# Nanobody variants against a bacterial nucleotidyltransferase

Target nucleotidyltransferase: MTEDIRWKQRFHNYTNALQTLTEAVELGQQRPLTKLEKQGLIQGFEFTHELGWNVLKDYLESKGFTGIIGSRDTTRLAFKNALVADGDVWMDMIKDRNQTSHTYNLDVAERIAQDILQRFYPAFVALSATMVALRNAPDPQA

Starting nanobody, numbered sequentially along the chain: QVQLQESGGGLVQAGGSLRLSCAASGNGVDISSMGWYRQAPGKEREFVAAIMGKRYTKYADSVKGRFTISRDNAKNTVYLQMNSLKPEDTAVYYCASLNSDYWGQGTQVTVSS

Computed backbone of the complex, before any changes:
């Protein structure tokens, strides 16, 4: 399987994860989430972030980048290559993801949920918009 | 297989309005996550607007407050209402699925000063 096909296949999975996450985000924008719903939102965030940074890594490798190690390195390189506009937001995703094992603590869960609703989800939509533009798009007319 | 067809482009004077349509057809049609893109001659394709899920929308900064994306699920159609048009909005406009590898063929919008 070629490098170019790998990121597109992973991106398909990312868009499915984002679709599911969108349902939870829309609920949280209508009313405060219950404890169970916050855990579902956070789990959806974890899954979507895992796919998202791997899409970025697979894409960068398809463009000839090598030696990319982990989500932080991927995020820095993605920002340098204009694949993500808000590098600080993506770095904060990594920070919050490292704390999701502590979401039995209601204050931690609430803070992470608010980050997802206000900052991370919009960044995931932005990544989707960017990567869709990089897929097999029609050529512009002269 | 899904086909996307844009319509509603044309020539309009600055300050005017246009409504673009993107009709989806074919087996497995899914318009739950759709976007509009545009490309002016000699420029990179740029994001314009997206609609996700039931009502989440996102807009490029350059079009916020002027453009509105919407969807009619009964007609399998996504719309882009473009108000207060500027010459900078002149481009070929494309609709695209955000969940799959489908693009429309594009519709020309030309805004004269």

Every structure and binding outcome here is a computed prediction, not a measurement.

## N99Y

In the binder's CDR3, Asn99 hydrogen-bonds to target Gln19. Does N99Y improve predicted binding?

Result: No, it makes it worse, and the starting design remains the reference. Tyr99 packs against target Thr15 and Gln19, which apparently does not repay the lost hydrogen bond.

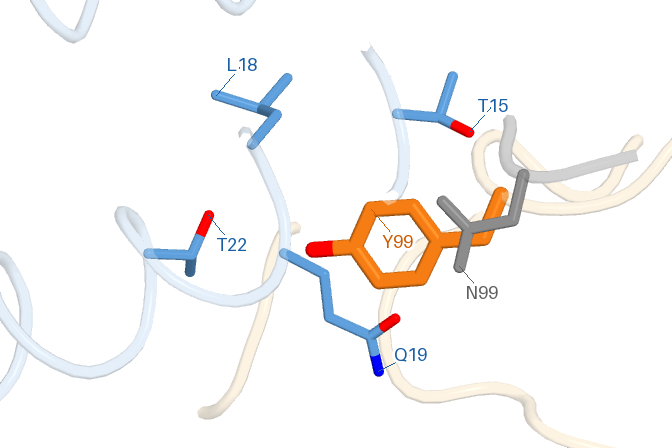
N99Y beside target Thr15, Leu18, Gln19 and Thr22, with the old side chain gray, the new one orange and target residues blue. These views use one predicted model apiece and draw its polar contacts as dashes; some don't hold up in repeat predictions, and the text doesn't count them.

## S97N

CDR3 Ser97 only grazes target Val132. What is the binding consequence of S97N?

Result: Predicted binding is essentially unaltered, so the reference stays. Asn97 adds a backbone hydrogen bond to target Arg135, with no evident benefit.

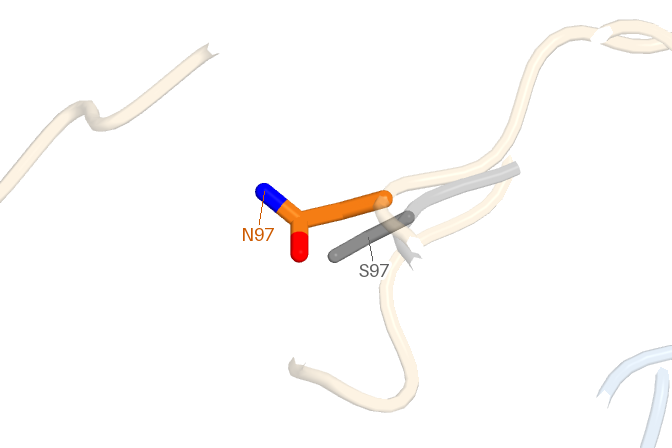
S97N, with no target residue near enough to be drawn.

## K54E+Y56S+S100E

In CDR2, the Lys54 backbone hydrogen-bonds to target Glu26, and Tyr56 rests on target Tyr121 and Val125. The CDR3 Ser100 backbone bonds to target Arg135. What would you expect from K54E+Y56S+S100E?

Result: Expect much weaker binding; the variant is dropped. No reliable docking emerges. Losing the ring and placing an acid near Glu26 are plausible causes, but neither is isolated.

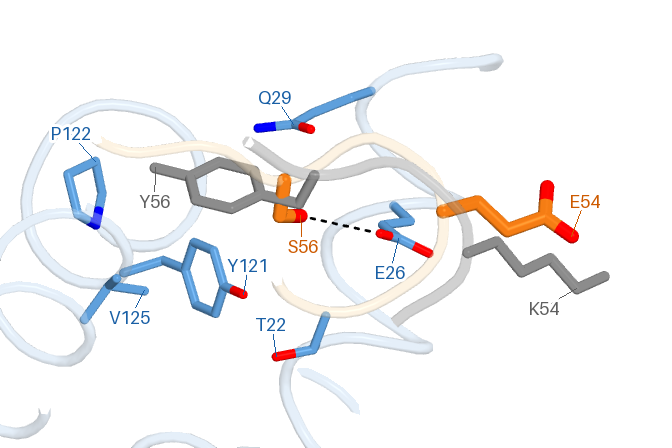
Y56S and K54E near target Glu26, Tyr121, Pro122 and Val125.

## S33A+Y56F+S100G

CDR1 Ser33 has no lasting target contact, while Tyr56 lies on target Tyr121 and Val125, and Ser100 bonds to target Arg135. If S33A+Y56F+S100G were made, would binding suffer?

Result: No, it is predicted to improve, making this the reference. Phe56 also reaches target Pro122, Gly100 keeps the backbone bond, and Ala33 stays uninvolved. Binder Asn99 gains contacts with target Thr15 and Arg135. A ring without a hydroxyl may suit the nonpolar patch, though the credit cannot be divided.

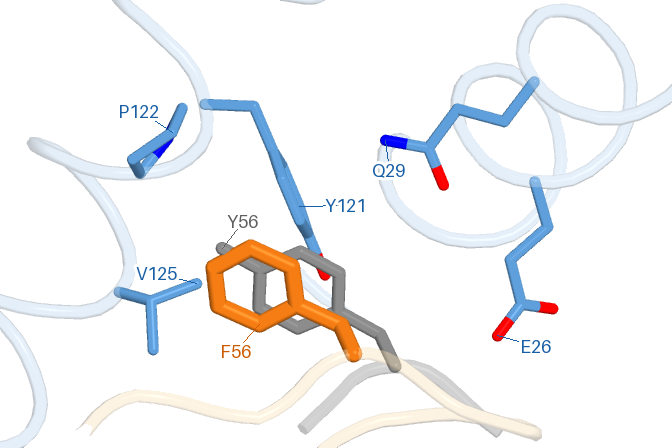
Y56F beside target Tyr121, Pro122 and Val125.

## S97N+D101E

Ser97 brushes target Val132, and CDR3 Asp101 forms a salt bridge with target Arg135. Is S97N+D101E a stronger binder?

Result: No, it is predicted to be far weaker and is discarded. Glu101 trades the salt bridge for a hydrogen bond to target His12, and framework Tyr37 loses its bond to the backbone of target Ala129. Since S97N alone was neutral earlier, the longer acid is the likelier cause.

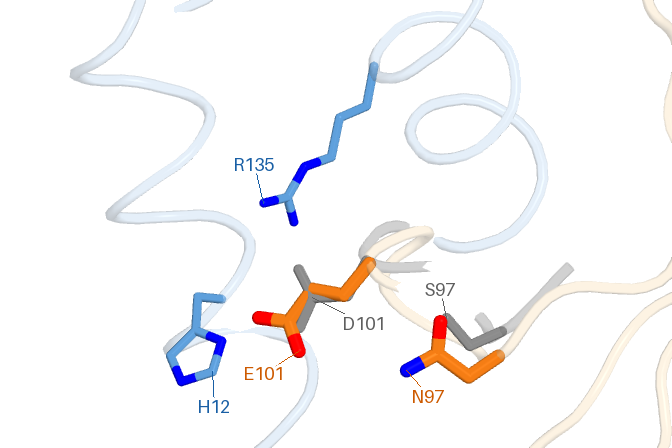
D101E and S97N with target His12 and Arg135.

## M52Q

CDR2 Met52 packs against target Leu18 and Val125. Does M52Q improve predicted binding?

Result: Yes, and it becomes the reference. Gln52 keeps both contacts and hydrogen-bonds to target Thr22, while binder Asp101 gains a bond to target His12. Glutamine probably fits because it offers methionine's reach with a polar tip.

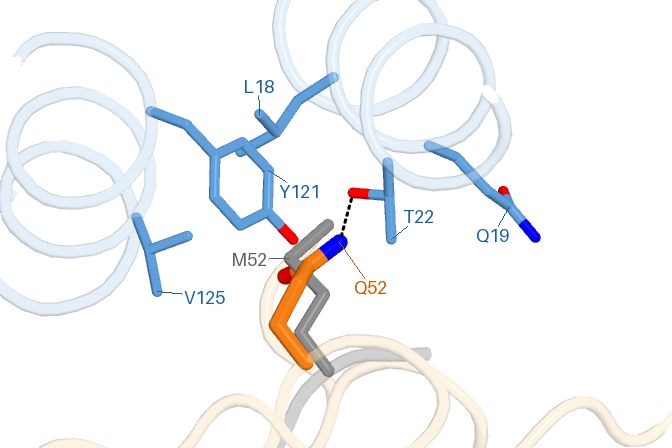
M52Q among target Leu18, Thr22 and Val125.

## D30A+Q52I

CDR1 Asp30 hydrogen-bonds to target Gln19, and Gln52 to target Thr22 while touching Leu18 and Val125. What does D30A+Q52I do to binding?

Result: Predicted binding is greatly reduced, and the reference stands. The complex cannot be placed with confidence. Neither new side chain can hydrogen-bond, and branched isoleucine may fit poorly, but their effects are not separated.

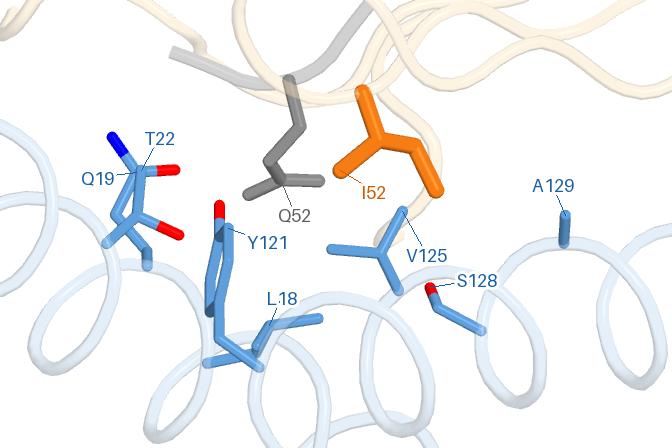
Q52I near target Leu18, Thr22 and Val125.

## G100R

Gly100 lightly touches target Phe11, Val132, Arg135 and Asn136. What would you expect from G100R?

Result: Expect much weaker binding, so glycine stays. Arg100 makes a backbone bond to target Arg135, but binder Asn99 loses its Thr15 and Arg135 contacts, and Asp101 its bond to target His12. A long, positive side chain near Arg135 may unsettle the loop.

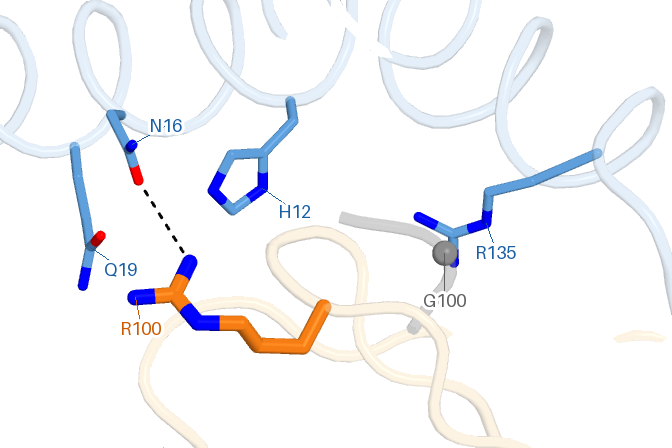
G100R with target His12, Asn16, Gln19 and Arg135, the old binder overlaid on the new pose.

## K58G

CDR2 Lys58 leans on target Ala126. Would binding suffer with K58G?

Result: Yes, predicted binding suffers badly, and the mutation is rejected. Gly58 makes no consistent contact. Lysine's hydrocarbon stem probably supplied useful packing, and glycine may also loosen the backbone.

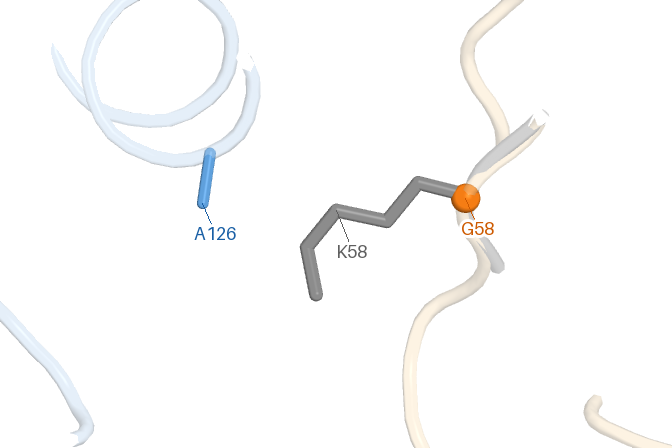
K58G beside target Ala126.

## R55S+K58L

CDR2 Arg55 skims target Glu26 and Gln30, and Lys58 rests on target Ala126. Is R55S+K58L a stronger binder?

Result: Yes, it is predicted to be stronger and becomes the reference. Leu58 covers target Val125 as well as Ala126, while Ser55 remains marginal. Binder Tyr37 gains packing on target Ala129, though Asp30 loses its bond to target Gln19. Better nonpolar contact is a likely explanation, but K58L is not tested alone.

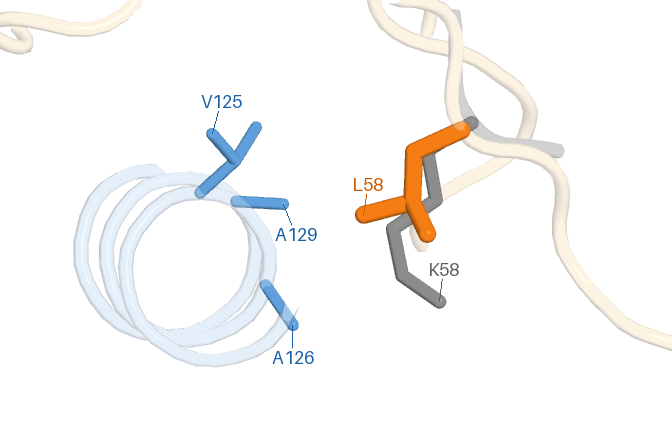
K58L against target Val125, Ala126 and Ala129.

## S32R+L58K

CDR1 Ser32 just reaches target Gln19, and Leu58 covers target Val125 and Ala126. Does S32R+L58K improve predicted binding?

Result: No, it worsens it, leaving the reference in place. Arg32 forms a salt bridge with target Glu26, but Lys58 gives up Val125. This fits a preference for leucine, although Arg32 could carry its own cost.

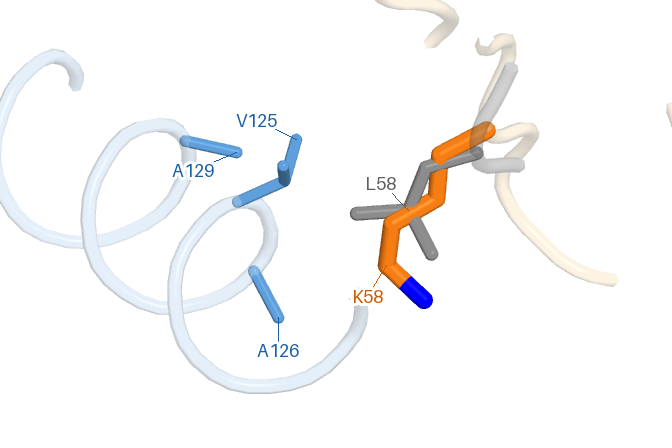
L58K against target Val125, Ala126 and Ala129.

## L98V+G100L

CDR3 Leu98 makes only glancing contact with target Phe11, Thr15, Ser128, Ala129 and Val132, as Gly100 does around target Arg135. What is the binding consequence of L98V+G100L?

Result: Predicted binding is about the same, and neither mutation is kept. Val98 packs on Thr15 and Val132 and bonds through its backbone to Arg135, while Leu100 finds no stable partner. Binder Asn99 loses its Thr15 and Arg135 contacts, so gains and losses may cancel.

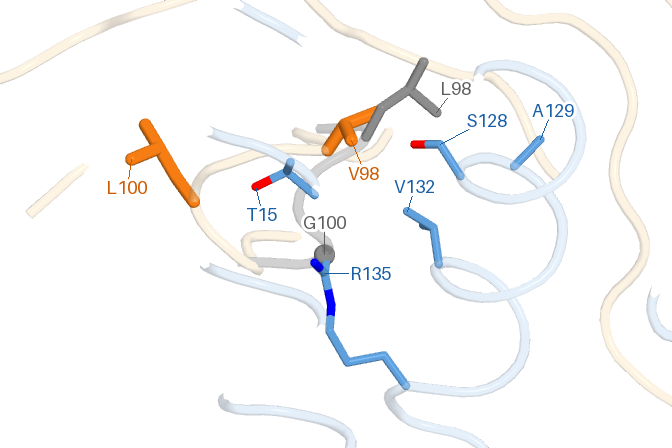
L98V and G100L near target Thr15, Val132 and Arg135.

## F56H

Phe56 lies across target Tyr121, Pro122 and Val125. What would you expect from F56H?

Result: Expect weaker binding; phenylalanine stays. His56 retains only Tyr121, suggesting that a smaller, more polar ring covers this patch less well.

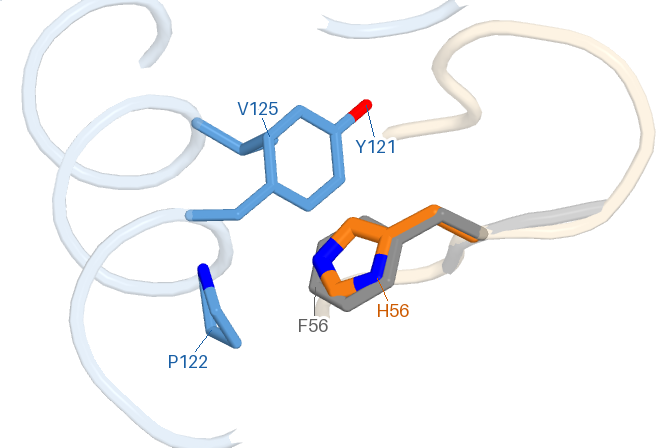
F56H beside target Tyr121, Pro122 and Val125.

## L58F

Leu58 sits on target Val125 and Ala126. Would binding suffer with L58F?

Result: Yes, severely in the prediction, so leucine stays. Phe58 touches Ala126 but not Val125. Shape seems to matter beyond hydrophobicity, though one lost contact hardly explains so large a drop.

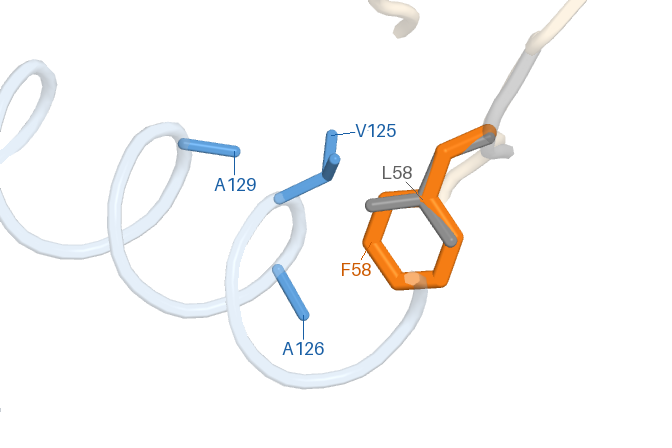
L58F against target Val125, Ala126 and Ala129.

## F56E+L98Y

Phe56 covers target Tyr121, Pro122 and Val125, while Leu98 loosely borders target Thr15 and Val132, among others. Is F56E+L98Y a stronger binder?

Result: No, it is predicted to be far weaker and is set aside. The model finds no dependable binding position. A charge on the nonpolar patch, crowding by Tyr98, or both could be responsible.

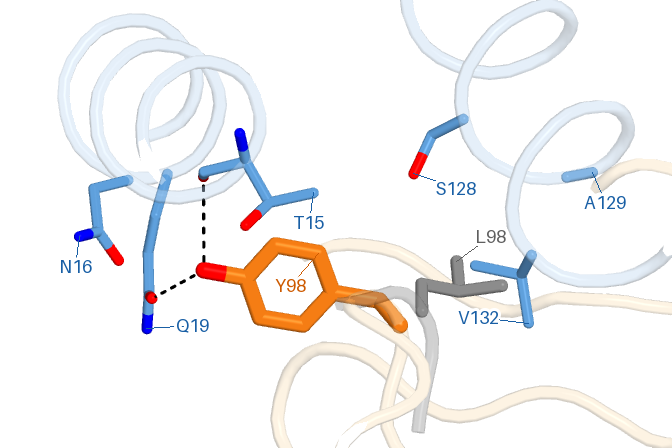
L98Y near target Thr15, Gln19, Ser128 and Val132.

## S97E+N99E+G100E

Ser97 and Gly100 both graze target Val132. Asn99 packs on target Thr15 and bonds through its backbone to target Arg135. Does S97E+N99E+G100E improve predicted binding?

Result: No, it makes it far worse, and the reference holds. Glu99 packs on target Thr15 and Gln19 and Glu100 makes a backbone bond to Arg135, but no new salt bridge forms. Binder Asp101 loses target His12. The clustered acids may repel one another.

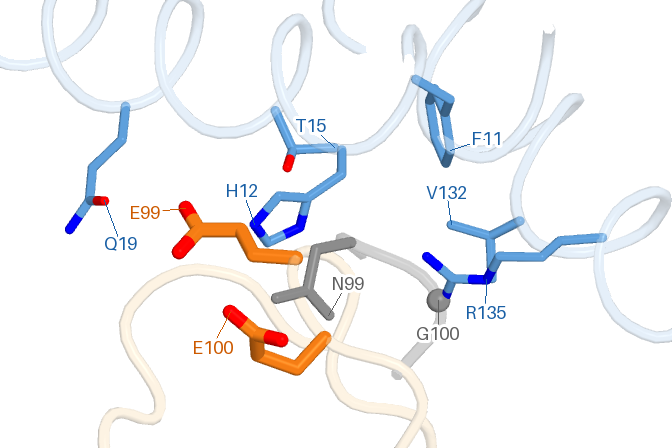
N99E and G100E near target His12, Thr15, Gln19 and Arg135.

## F56L+N99G+D101E

Phe56 covers the target's Tyr121 patch, Asn99 contacts target Thr15 and Arg135, and Asp101 bonds to target His12 and Arg135. What does F56L+N99G+D101E do to binding?

Result: Predicted binding is sharply reduced, and the variant is not kept. Leu56 preserves the patch contacts, but Gly99 loses Thr15 and Glu101 loses both partners. The binder shifts, and its Tyr37 leaves target Ala129. Suspicion again falls on D101E, without proof.

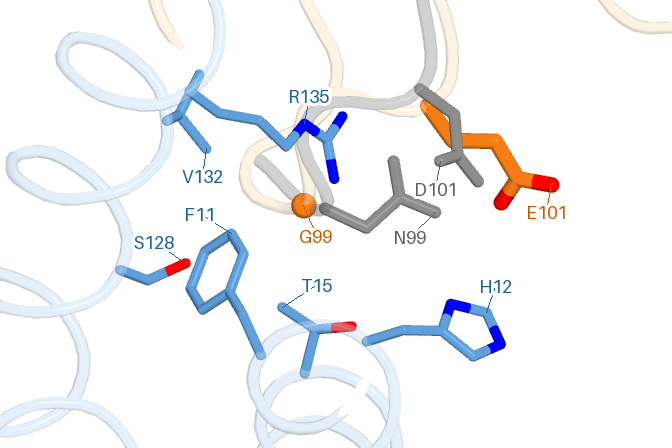
N99G and D101E near target His12, Thr15 and Arg135.

## The final design and what the target wants

The best design carries S33A+M52Q+R55S+Y56F+K58L+S100G. It is predicted to bind far better than the start, with a confidently modelled interface.

Final sequence: QVQLQESGGGLVQAGGSLRLSCAASGNGVDISAMGWYRQAPGKEREFVAAIQGKSFTLYADSVKGRFTISRDNAKNTVYLQMNSLKPEDTAVYYCASLNGDYWGQGTQVTVSS

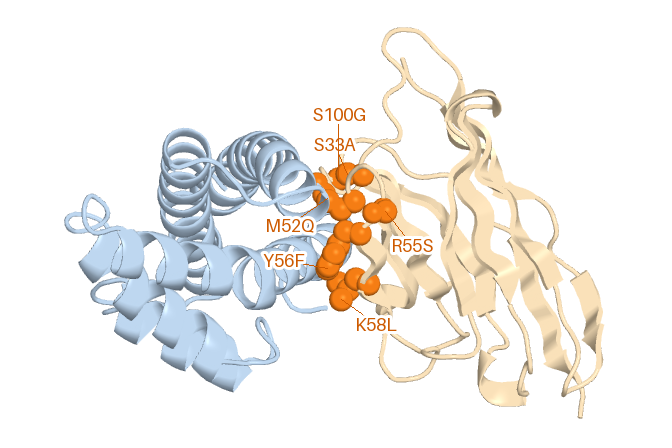
The final complex, with the target pale blue, the binder pale orange and side chains that differ from the start as orange spheres.

The predictions favor well-fitted nonpolar side chains along the target's helical face: phenylalanine at binder position 56 over Tyr121, Pro122 and Val125, and leucine at 58 over Val125 and Ala126. Framework Tyr37, Phe47 and Trp103, never varied, cover the neighboring stretch from target Ala129 to Asn136.

Around that core, they favor polar groups of suitable length. Binder Gln52 reaches target Thr22, the Lys54 backbone meets target Glu26, Asn99 contacts target Thr15 and Arg135, and Asp101 links target His12 and Arg135.

They disfavor histidine at binder position 56, glycine or phenylalanine at 58, tyrosine at 99 and arginine at 100. Serine or glutamate at 56, glutamate at 101 and clustered CDR3 acids also look risky, though these appear only in combinations. An added hydrogen bond or salt bridge does not by itself ensure better predicted binding.